# Four helices against an acyl carrier protein: a walk along the interface

## The starting design and how it sat

Our target was the acyl carrier protein from *Halochromatium*, a member of the family that carries growing fatty-acid chains between enzymes. The binder was a small protein of 93 residues, folded into four helices. Everything said here about structure or binding was computed by a prediction model; none of it was measured at the bench.

Target sequence: MSSDLQCQQAVHELFRMIERMLSLRIDPSERDASVTFEPEDIDRIGLMVARLERLTGRLAPSDERSEFRRRHAALAKYLAVLQT

Starting binder sequence: SDDDDDGAFFFILLIFAKAVLKKLKKENPKAAEKFVKENPEAIKGFVKLIKSLFEDDDEDEDERFEKLYKFAKKHSKAFEELAKILEKLLEEQ

Modelled complex:
């Protein structure tokens, strides 16, 4: 139970870490609020999304685990496009 | 499972979706056009957000970030549906 709670906290912290990293890539001075990723950023994001998948897989079955897996799946689809 | 945690996920979705659409317009314009035709309300909201950012050009960075965050929360389901549409398009190509 406390191990499962720690894993849930790690998932939340990982989402916040990804959010923080992405916020550095918004250029608000451009008319389209452009987002441009360097190849190194794509690699770092890929590692964080893979860690997200592993942490979510360690959780006991629950509605929250199902929600985290769904969120990971959505992000992974976008990332796959960005990696092509 | 706070509202703040949902906001982080939805902001990530917005940024990923914007980057993907930019890439798709250049590399697969057919897929980009299909998304626009199938999701007019998400596209209208996206255009309205961009116009708002340009009209308030002297806003500070925190205000622009907050607008993007609120938009991501408001349209989260549309961006999750975009992910499903893109998956189908990638599998067909």
């Amino acid at each position: 139970m406390s191990s499962d709670l720690q894993c849930q906290q790690a998932v939340h912290e990982l989402f916040r870490m990804i959010e923080r990293m992405l916020s550095l890539r918004i250029d608000p001075s451009e008319r389209d609020a452009s987002v441009t990723f360097e190849p190194e950023d794509i690699d770092r994001i890929g590692l964080m999304v893979a860690r997200l998948e592993r942490l979510t897989g360690r959780l006991a079955p629950s509605d929250e685990r199902s929600e985290f897996r769904r969120r990971h799946a959505a992000l992974a689809k976008y990332l796959a496009v960005l990696q092509t | 499972s706070d509202d703040d945690d949902d906001g982080a996920f939805f902001f990530i979705l917005l940024i990923f979706a914007k980057a993907v659409l930019k890439k798709l317009k250049k590399e697969n314009p057919k897929a980009a056009e299909k998304f626009v035709k199938e999701n007019p309300e998400a596209i209208k909201g996206f255009v309205k957000l961009i116009k708002s950012l340009f009209e308030d050009d002297d806003e500070d960075e925190d205000e622009r970030f907050e607008k993007l965050y609120k938009f991501a929360k408001k349209h989260s389901k549309a961006f999750e549906e975009l992910a499903k549409i893109l998956e189908k398009l990638l599998e067909e190509q």

Helix 1 of the binder did most of the touching. Its oily face, with Phe9, Phe11, Ile12, Ile15, Phe16 and Val20, lay against target residues such as Phe15, Leu22, Ile26, Leu75 and Tyr78. Acidic residues at its beginning sat near basic ones on the target: binder Asp5 paired with target Arg16, and binder Asp6 with target Arg71. Further along, binder Lys18 and Lys23 reached the target's backbone at Asp32 and Thr84.

Helix 4 supplied a second strip. There, binder Ala83, Leu86 and Glu87 met target Tyr78 and Lys77. Each step below made one replacement in the best design so far. Try to guess each result before you hear it.

## Opening moves on helices 1 and 4

We began at position 9, on helix 1, with Phe9Asp. With Phe9Asp, the binder was expected to bind far less tightly, so the starting design stayed in place. The original phenylalanine had rested on target Phe15, Arg71 and Leu75. For the aspartate, the model gave no pose worth trusting, so its new contacts are unknown. A likely reason is that a small charged group was a poor substitute for an oily ring beside Phe15 and Leu75, even with Arg71 close by.

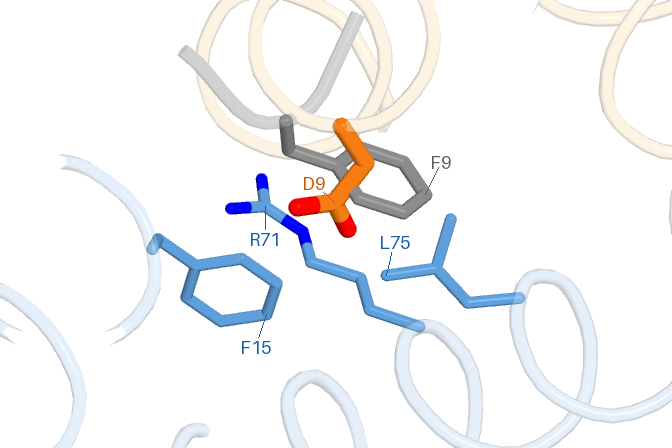
Phe9Asp, with the variant laid onto the earlier design's pose: old side chain in gray, new one in orange, and target residues Phe15, Arg71 and Leu75 in blue. The close-ups each come from a single predicted structure, whose polar contacts are dashed; some don't hold up in repeat predictions, and the text doesn't count them.

Next came Glu61Arg, on helix 4. The computed call for Glu61Arg was that binding was roughly flat, and the replacement was not carried forward. Neither the glutamate nor the arginine held any steady contact with the target. Even a full reversal of charge probably mattered little at a site that far from the partner.

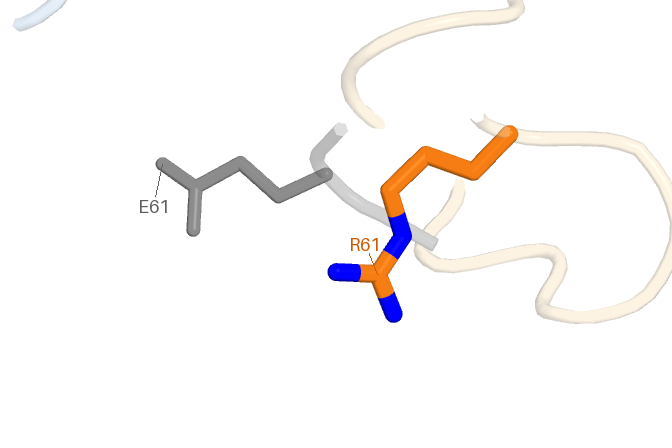
Glu61Arg, with the old binder laid onto the new pose; no target residue is close enough to be drawn.

The third step stayed on helix 4 with Ala83Lys. Predicted affinity for the Ala83Lys variant went down by a wide margin, and the starting design remained the one to beat. Alanine had nestled against target Ala74, Lys77 and Tyr78. The lysine variant came back without a reliable pose. Our inference is that a long, positive side chain was unwelcome beside the target's own Lys77.

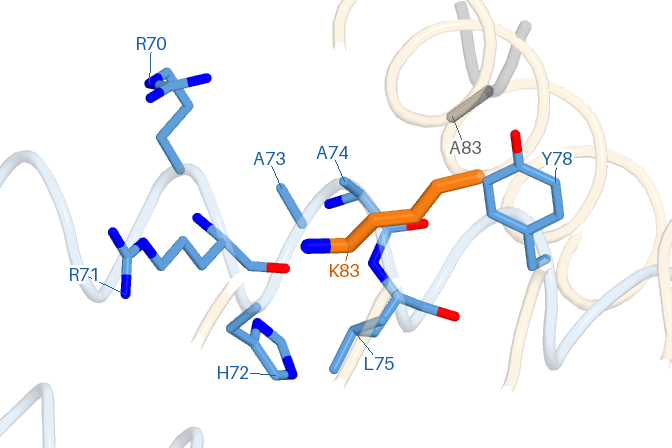
Ala83Lys, with the variant laid onto the earlier design's pose, near target residues Arg71, Ala74 and Tyr78.

One helical turn on, we tried Glu87Lys. Under Glu87Lys, the predicted affinity of the binder moved sharply downward, so Glu87 was kept. That glutamate had both leaned on target Lys77 and formed a salt bridge with it. The model could not place the variant with confidence, but the chemistry suggests a reason: an attraction between opposite charges had been exchanged for two positive charges facing each other.

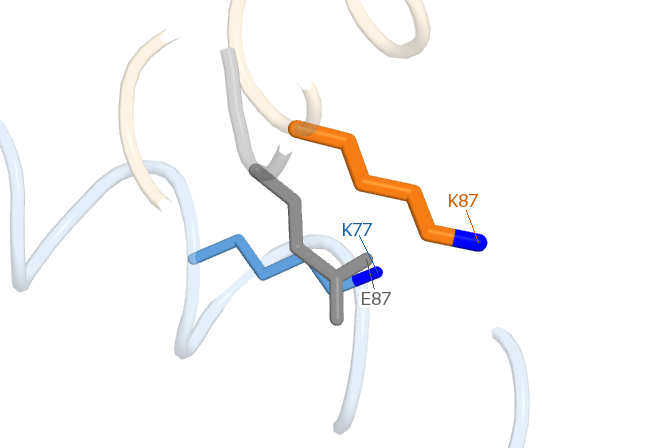
Glu87Lys, shown with target residue Lys77.

## Along helix 1

Back on helix 1, the replacement was Ala19Phe. With Ala19Phe, the binder was expected to bind far less tightly, and the alanine stayed. It had touched target Phe37 and Leu82. Again no dependable pose emerged for the variant. Phenylalanine is oily too, so size is the more likely culprit: a large ring may not have fitted where a methyl group had been.

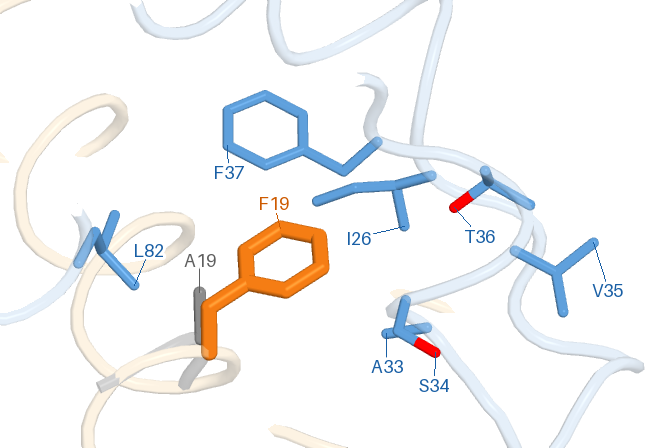
Ala19Phe, shown with target residues including Val35, Phe37 and Leu82.

Then came Asp6Ala, near the beginning of the same helix. The prediction for Asp6Ala was that binding was down, and heavily; the starting design was retained. Asp6 had formed a salt bridge with target Arg71. Alanine has no charge with which to replace it, and that loss is the simplest explanation, although the variant's own pose was too uncertain to inspect.

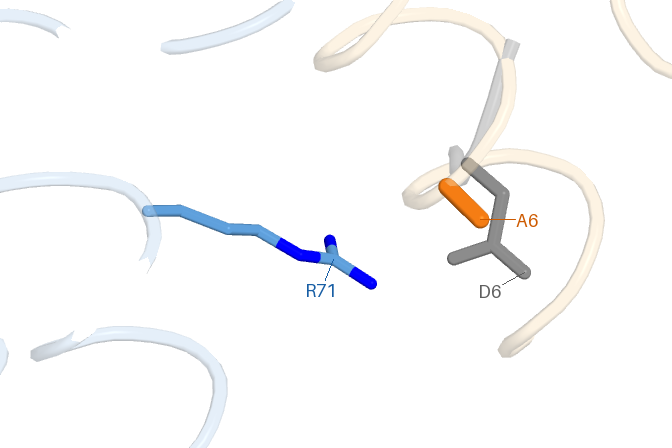
Asp6Ala, shown with target residue Arg71.

We returned to position 9 with Phe9Met. Predicted affinity for the Phe9Met variant went down, again by a large amount, and Phe9 was still in the best design so far. Methionine is oily, so oiliness alone did not seem to satisfy target Phe15, Arg71 and Leu75. The missing aromatic ring may have been what counted, though once more there was no trustworthy pose to check.

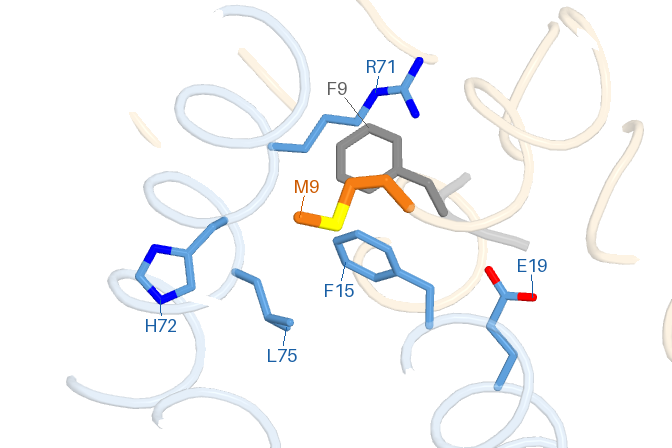
Phe9Met, shown with target residues including Phe15, Arg71 and Leu75.

The same position then received Phe9Tyr. Under Phe9Tyr, the predicted affinity of the binder moved well upward, and this variant became the best design so far. Tyrosine kept the ring and touched the same three target residues: Phe15, Arg71 and Leu75. Those contacts therefore do not explain the gain. Elsewhere, binder Ile50 now met target Ile26 and binder Lys51 met target Arg31, while binder Ala19 lost its touch on Leu82.

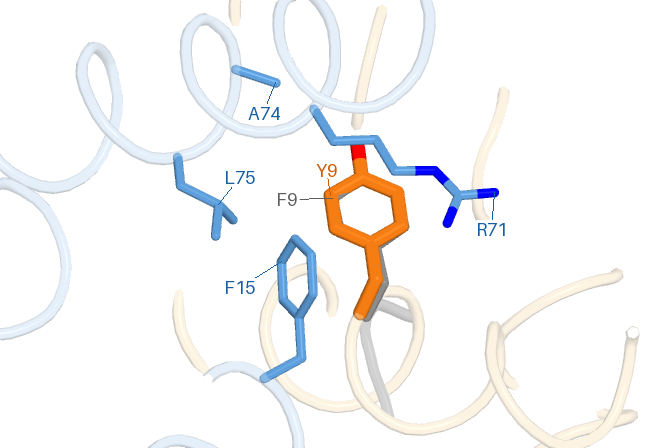
Phe9Tyr, shown with target residues Phe15, Arg71, Ala74 and Leu75.

With Tyr9 in place, we moved along helix 1 to Lys22Glu. With Lys22Glu, the binder was expected to bind less tightly, so Lys22 was kept. The lysine had hydrogen-bonded to target Thr36. The glutamate only grazed target residues Asp32 to Val35, and its negative charge was probably a poor match for Asp32. Binder Lys51 also let go of Arg31, so the damage may not have been purely local.

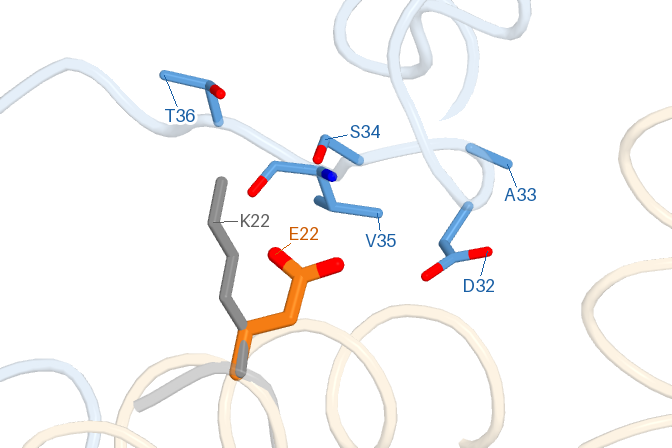
Lys22Glu, shown with target residues Asp32, Ala33, Ser34, Val35 and Thr36.

Position 9 came up again, this time as Tyr9Trp. The computed verdict on Tyr9Trp was that binding was far down, and Tyr9 stayed. Tryptophan held on to Phe15, Arg71 and Leu75 of the target and even added Ala74. Yet binder Ile12 lost Leu75, and binder Ile50 lost Ile26. The larger ring system may have pushed its neighbors out of place.

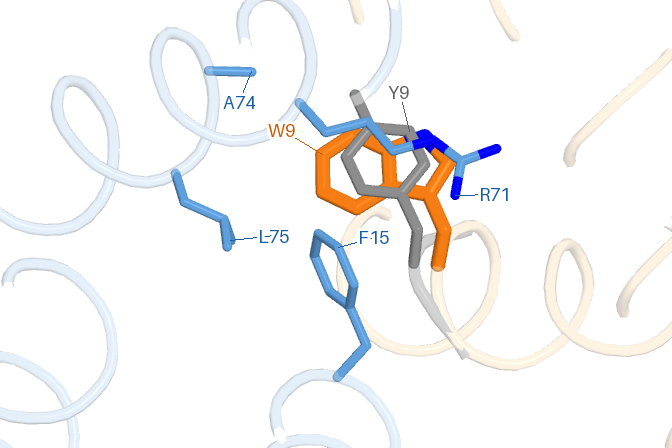
Tyr9Trp, shown with target residues Phe15, Arg71, Ala74 and Leu75.

## Helix 4, the front of helix 1, and helix 3

On helix 4, the next replacement was Ala83Gly. Predicted affinity for the Ala83Gly variant went down, though less drastically than in many earlier steps, and the alanine was kept. Glycine has no side chain beyond a hydrogen, and only faint contact with target Lys77 and Tyr78 remained. The lost bulk offers a modest explanation; binder Tyr69 also lost its contacts with target Glu19.

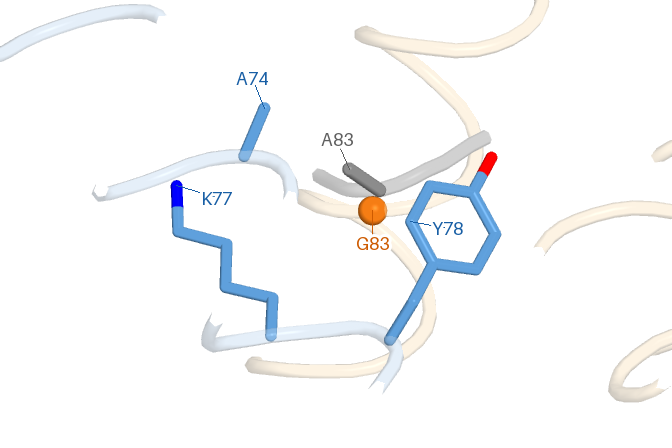
Ala83Gly, shown with target residues Ala74, Lys77 and Tyr78.

At the front of helix 1 we tested Asp5Leu. Under Asp5Leu, the predicted affinity of the binder moved downward, and Asp5 remained. Leucine kept the contact with target His12 and gained Phe15 and Phe68, but the salt bridge to target Arg16 was gone. The new oily contacts apparently did not make up for the lost charge pairing.

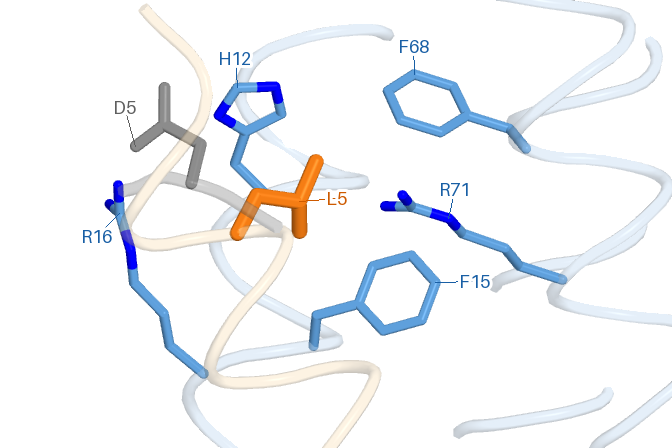
Asp5Leu, shown with target residues including His12, Phe15 and Arg16.

Helix 3 was next, with Ile43Val. With Ile43Val, the binder was expected to bind more tightly, and the variant became the best design so far. Neither side chain had a steady contact with the target. Around it, binder Lys18 gained Ala33, but Asp5 lost its salt bridge with Arg16, Ile50 lost Ile26, and Ala83 loosened its hold on Lys77. These contacts do not explain the improvement.

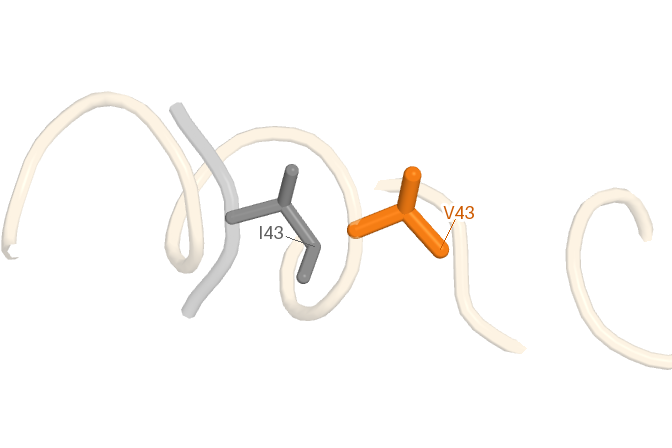
Ile43Val, with no target residue close enough to be drawn.

## Return to positions 11, 83 and 9

Carrying both Tyr9 and Val43, we turned to Phe11Arg on helix 1. The prediction for Phe11Arg was that binding was far down, so the phenylalanine stayed. It had rested on target Glu19, Ser23 and Ile26. Arginine formed a salt bridge with Glu19 but gave up Ser23 and Ile26. One well-matched charge apparently did not pay for the lost oily surface.

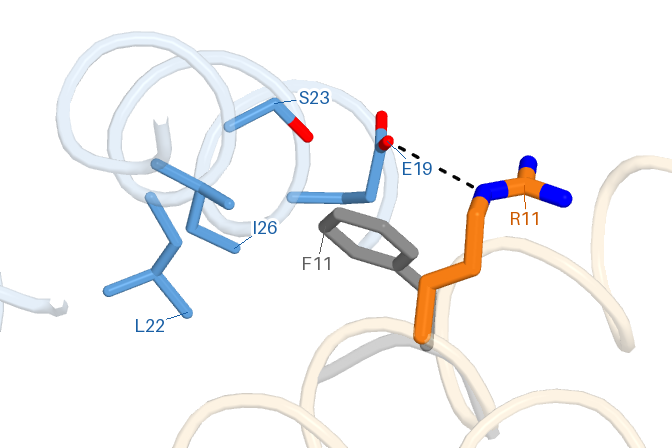
Phe11Arg, shown with target residues Glu19, Leu22, Ser23 and Ile26.

Position 83 was revisited with Ala83Asp. Predicted affinity for the Ala83Asp variant went up, and it took over as the best design so far. In the preceding best design, Ala83 had only brushed target Lys77. The aspartate settled against that lysine and formed a salt bridge with it. Opposite charges offer a natural reason, one that also fits the poor showing of lysine here.

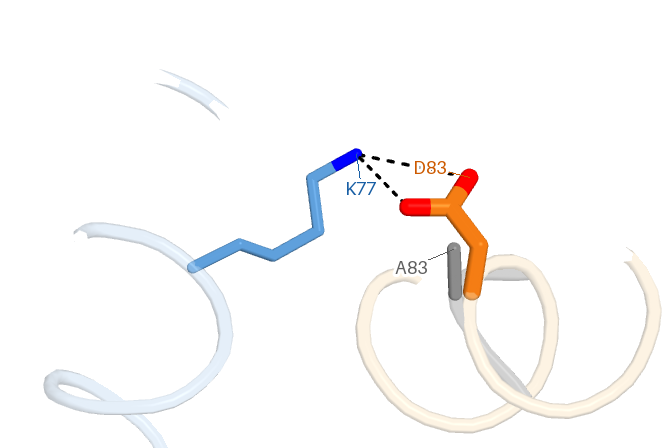
Ala83Asp, shown with target residue Lys77.

Finally, Tyr9Phe put the original residue back at position 9. Under Tyr9Phe, the predicted affinity of the binder hardly moved, and Tyr9 was retained. Both rings met target Phe15, Arg71 and Leu75. So the large gain first seen with tyrosine did not show up as a clear advantage over phenylalanine in this later design; the benefit may have depended on context.

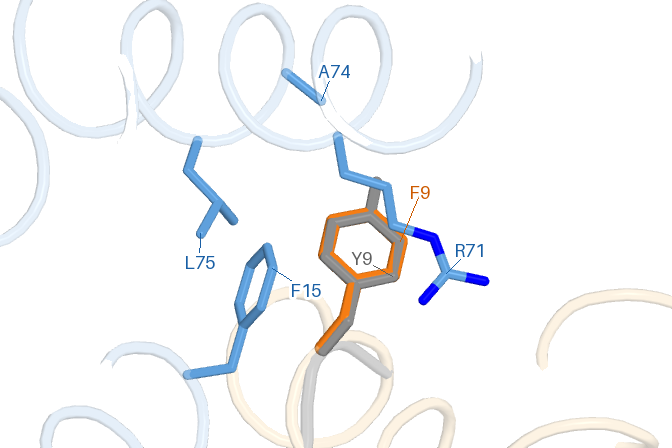
Tyr9Phe, shown with target residues Phe15, Arg71, Ala74 and Leu75.

The overall best design therefore carried three replacements, Phe9Tyr, Ile43Val and Ala83Asp, and was predicted to bind far better than the start.

Final binder sequence: SDDDDDGAYFFILLIFAKAVLKKLKKENPKAAEKFVKENPEAVKGFVKLIKSLFEDDDEDEDERFEKLYKFAKKHSKAFEELDKILEKLLEEQ

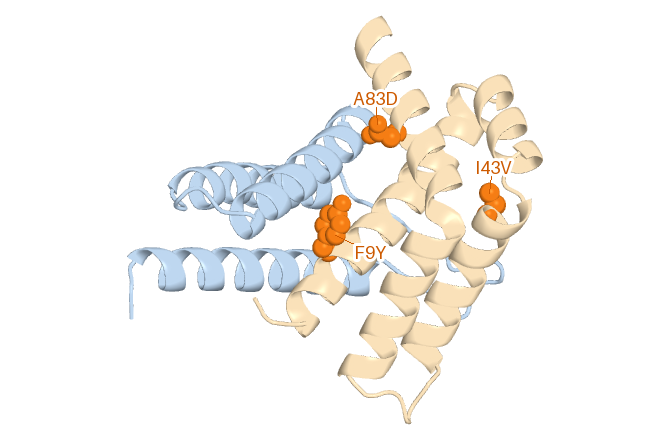
The whole final complex, with the target in pale blue, the binder in pale orange, and the side chains that differ from the start as orange spheres.

## What this target wanted from a binder

The predictions favored an oily, aromatic face on helix 1. Position 9 wanted a single ring, either tyrosine or phenylalanine, against target Phe15, Arg71 and Leu75; aspartate, methionine and tryptophan all fared much worse. Position 11 favored phenylalanine over arginine, and position 19 favored small alanine over phenylalanine. Ile12, Ile15, Phe16 and Val20 also made broad contacts, but they were never varied, so their importance is only inferred.

Around that face, charge needed to complement the target. Acids were favored at position 6, near Arg71, and at positions 83 and 87, near Lys77. Aspartate also did better than leucine at position 5, although in the final model it was neighboring Asp4 that paired with Arg16. Lysine was preferred at position 22, close to the loop containing Asp32.

The things to avoid were positive charge facing Lys77, oversized side chains in tight spots, and trading oily contact for a lone salt bridge. Position 61, away from the target, looked tolerant of change. Position 43 was a caution: valine helped there in the prediction, and the contacts did not tell us why.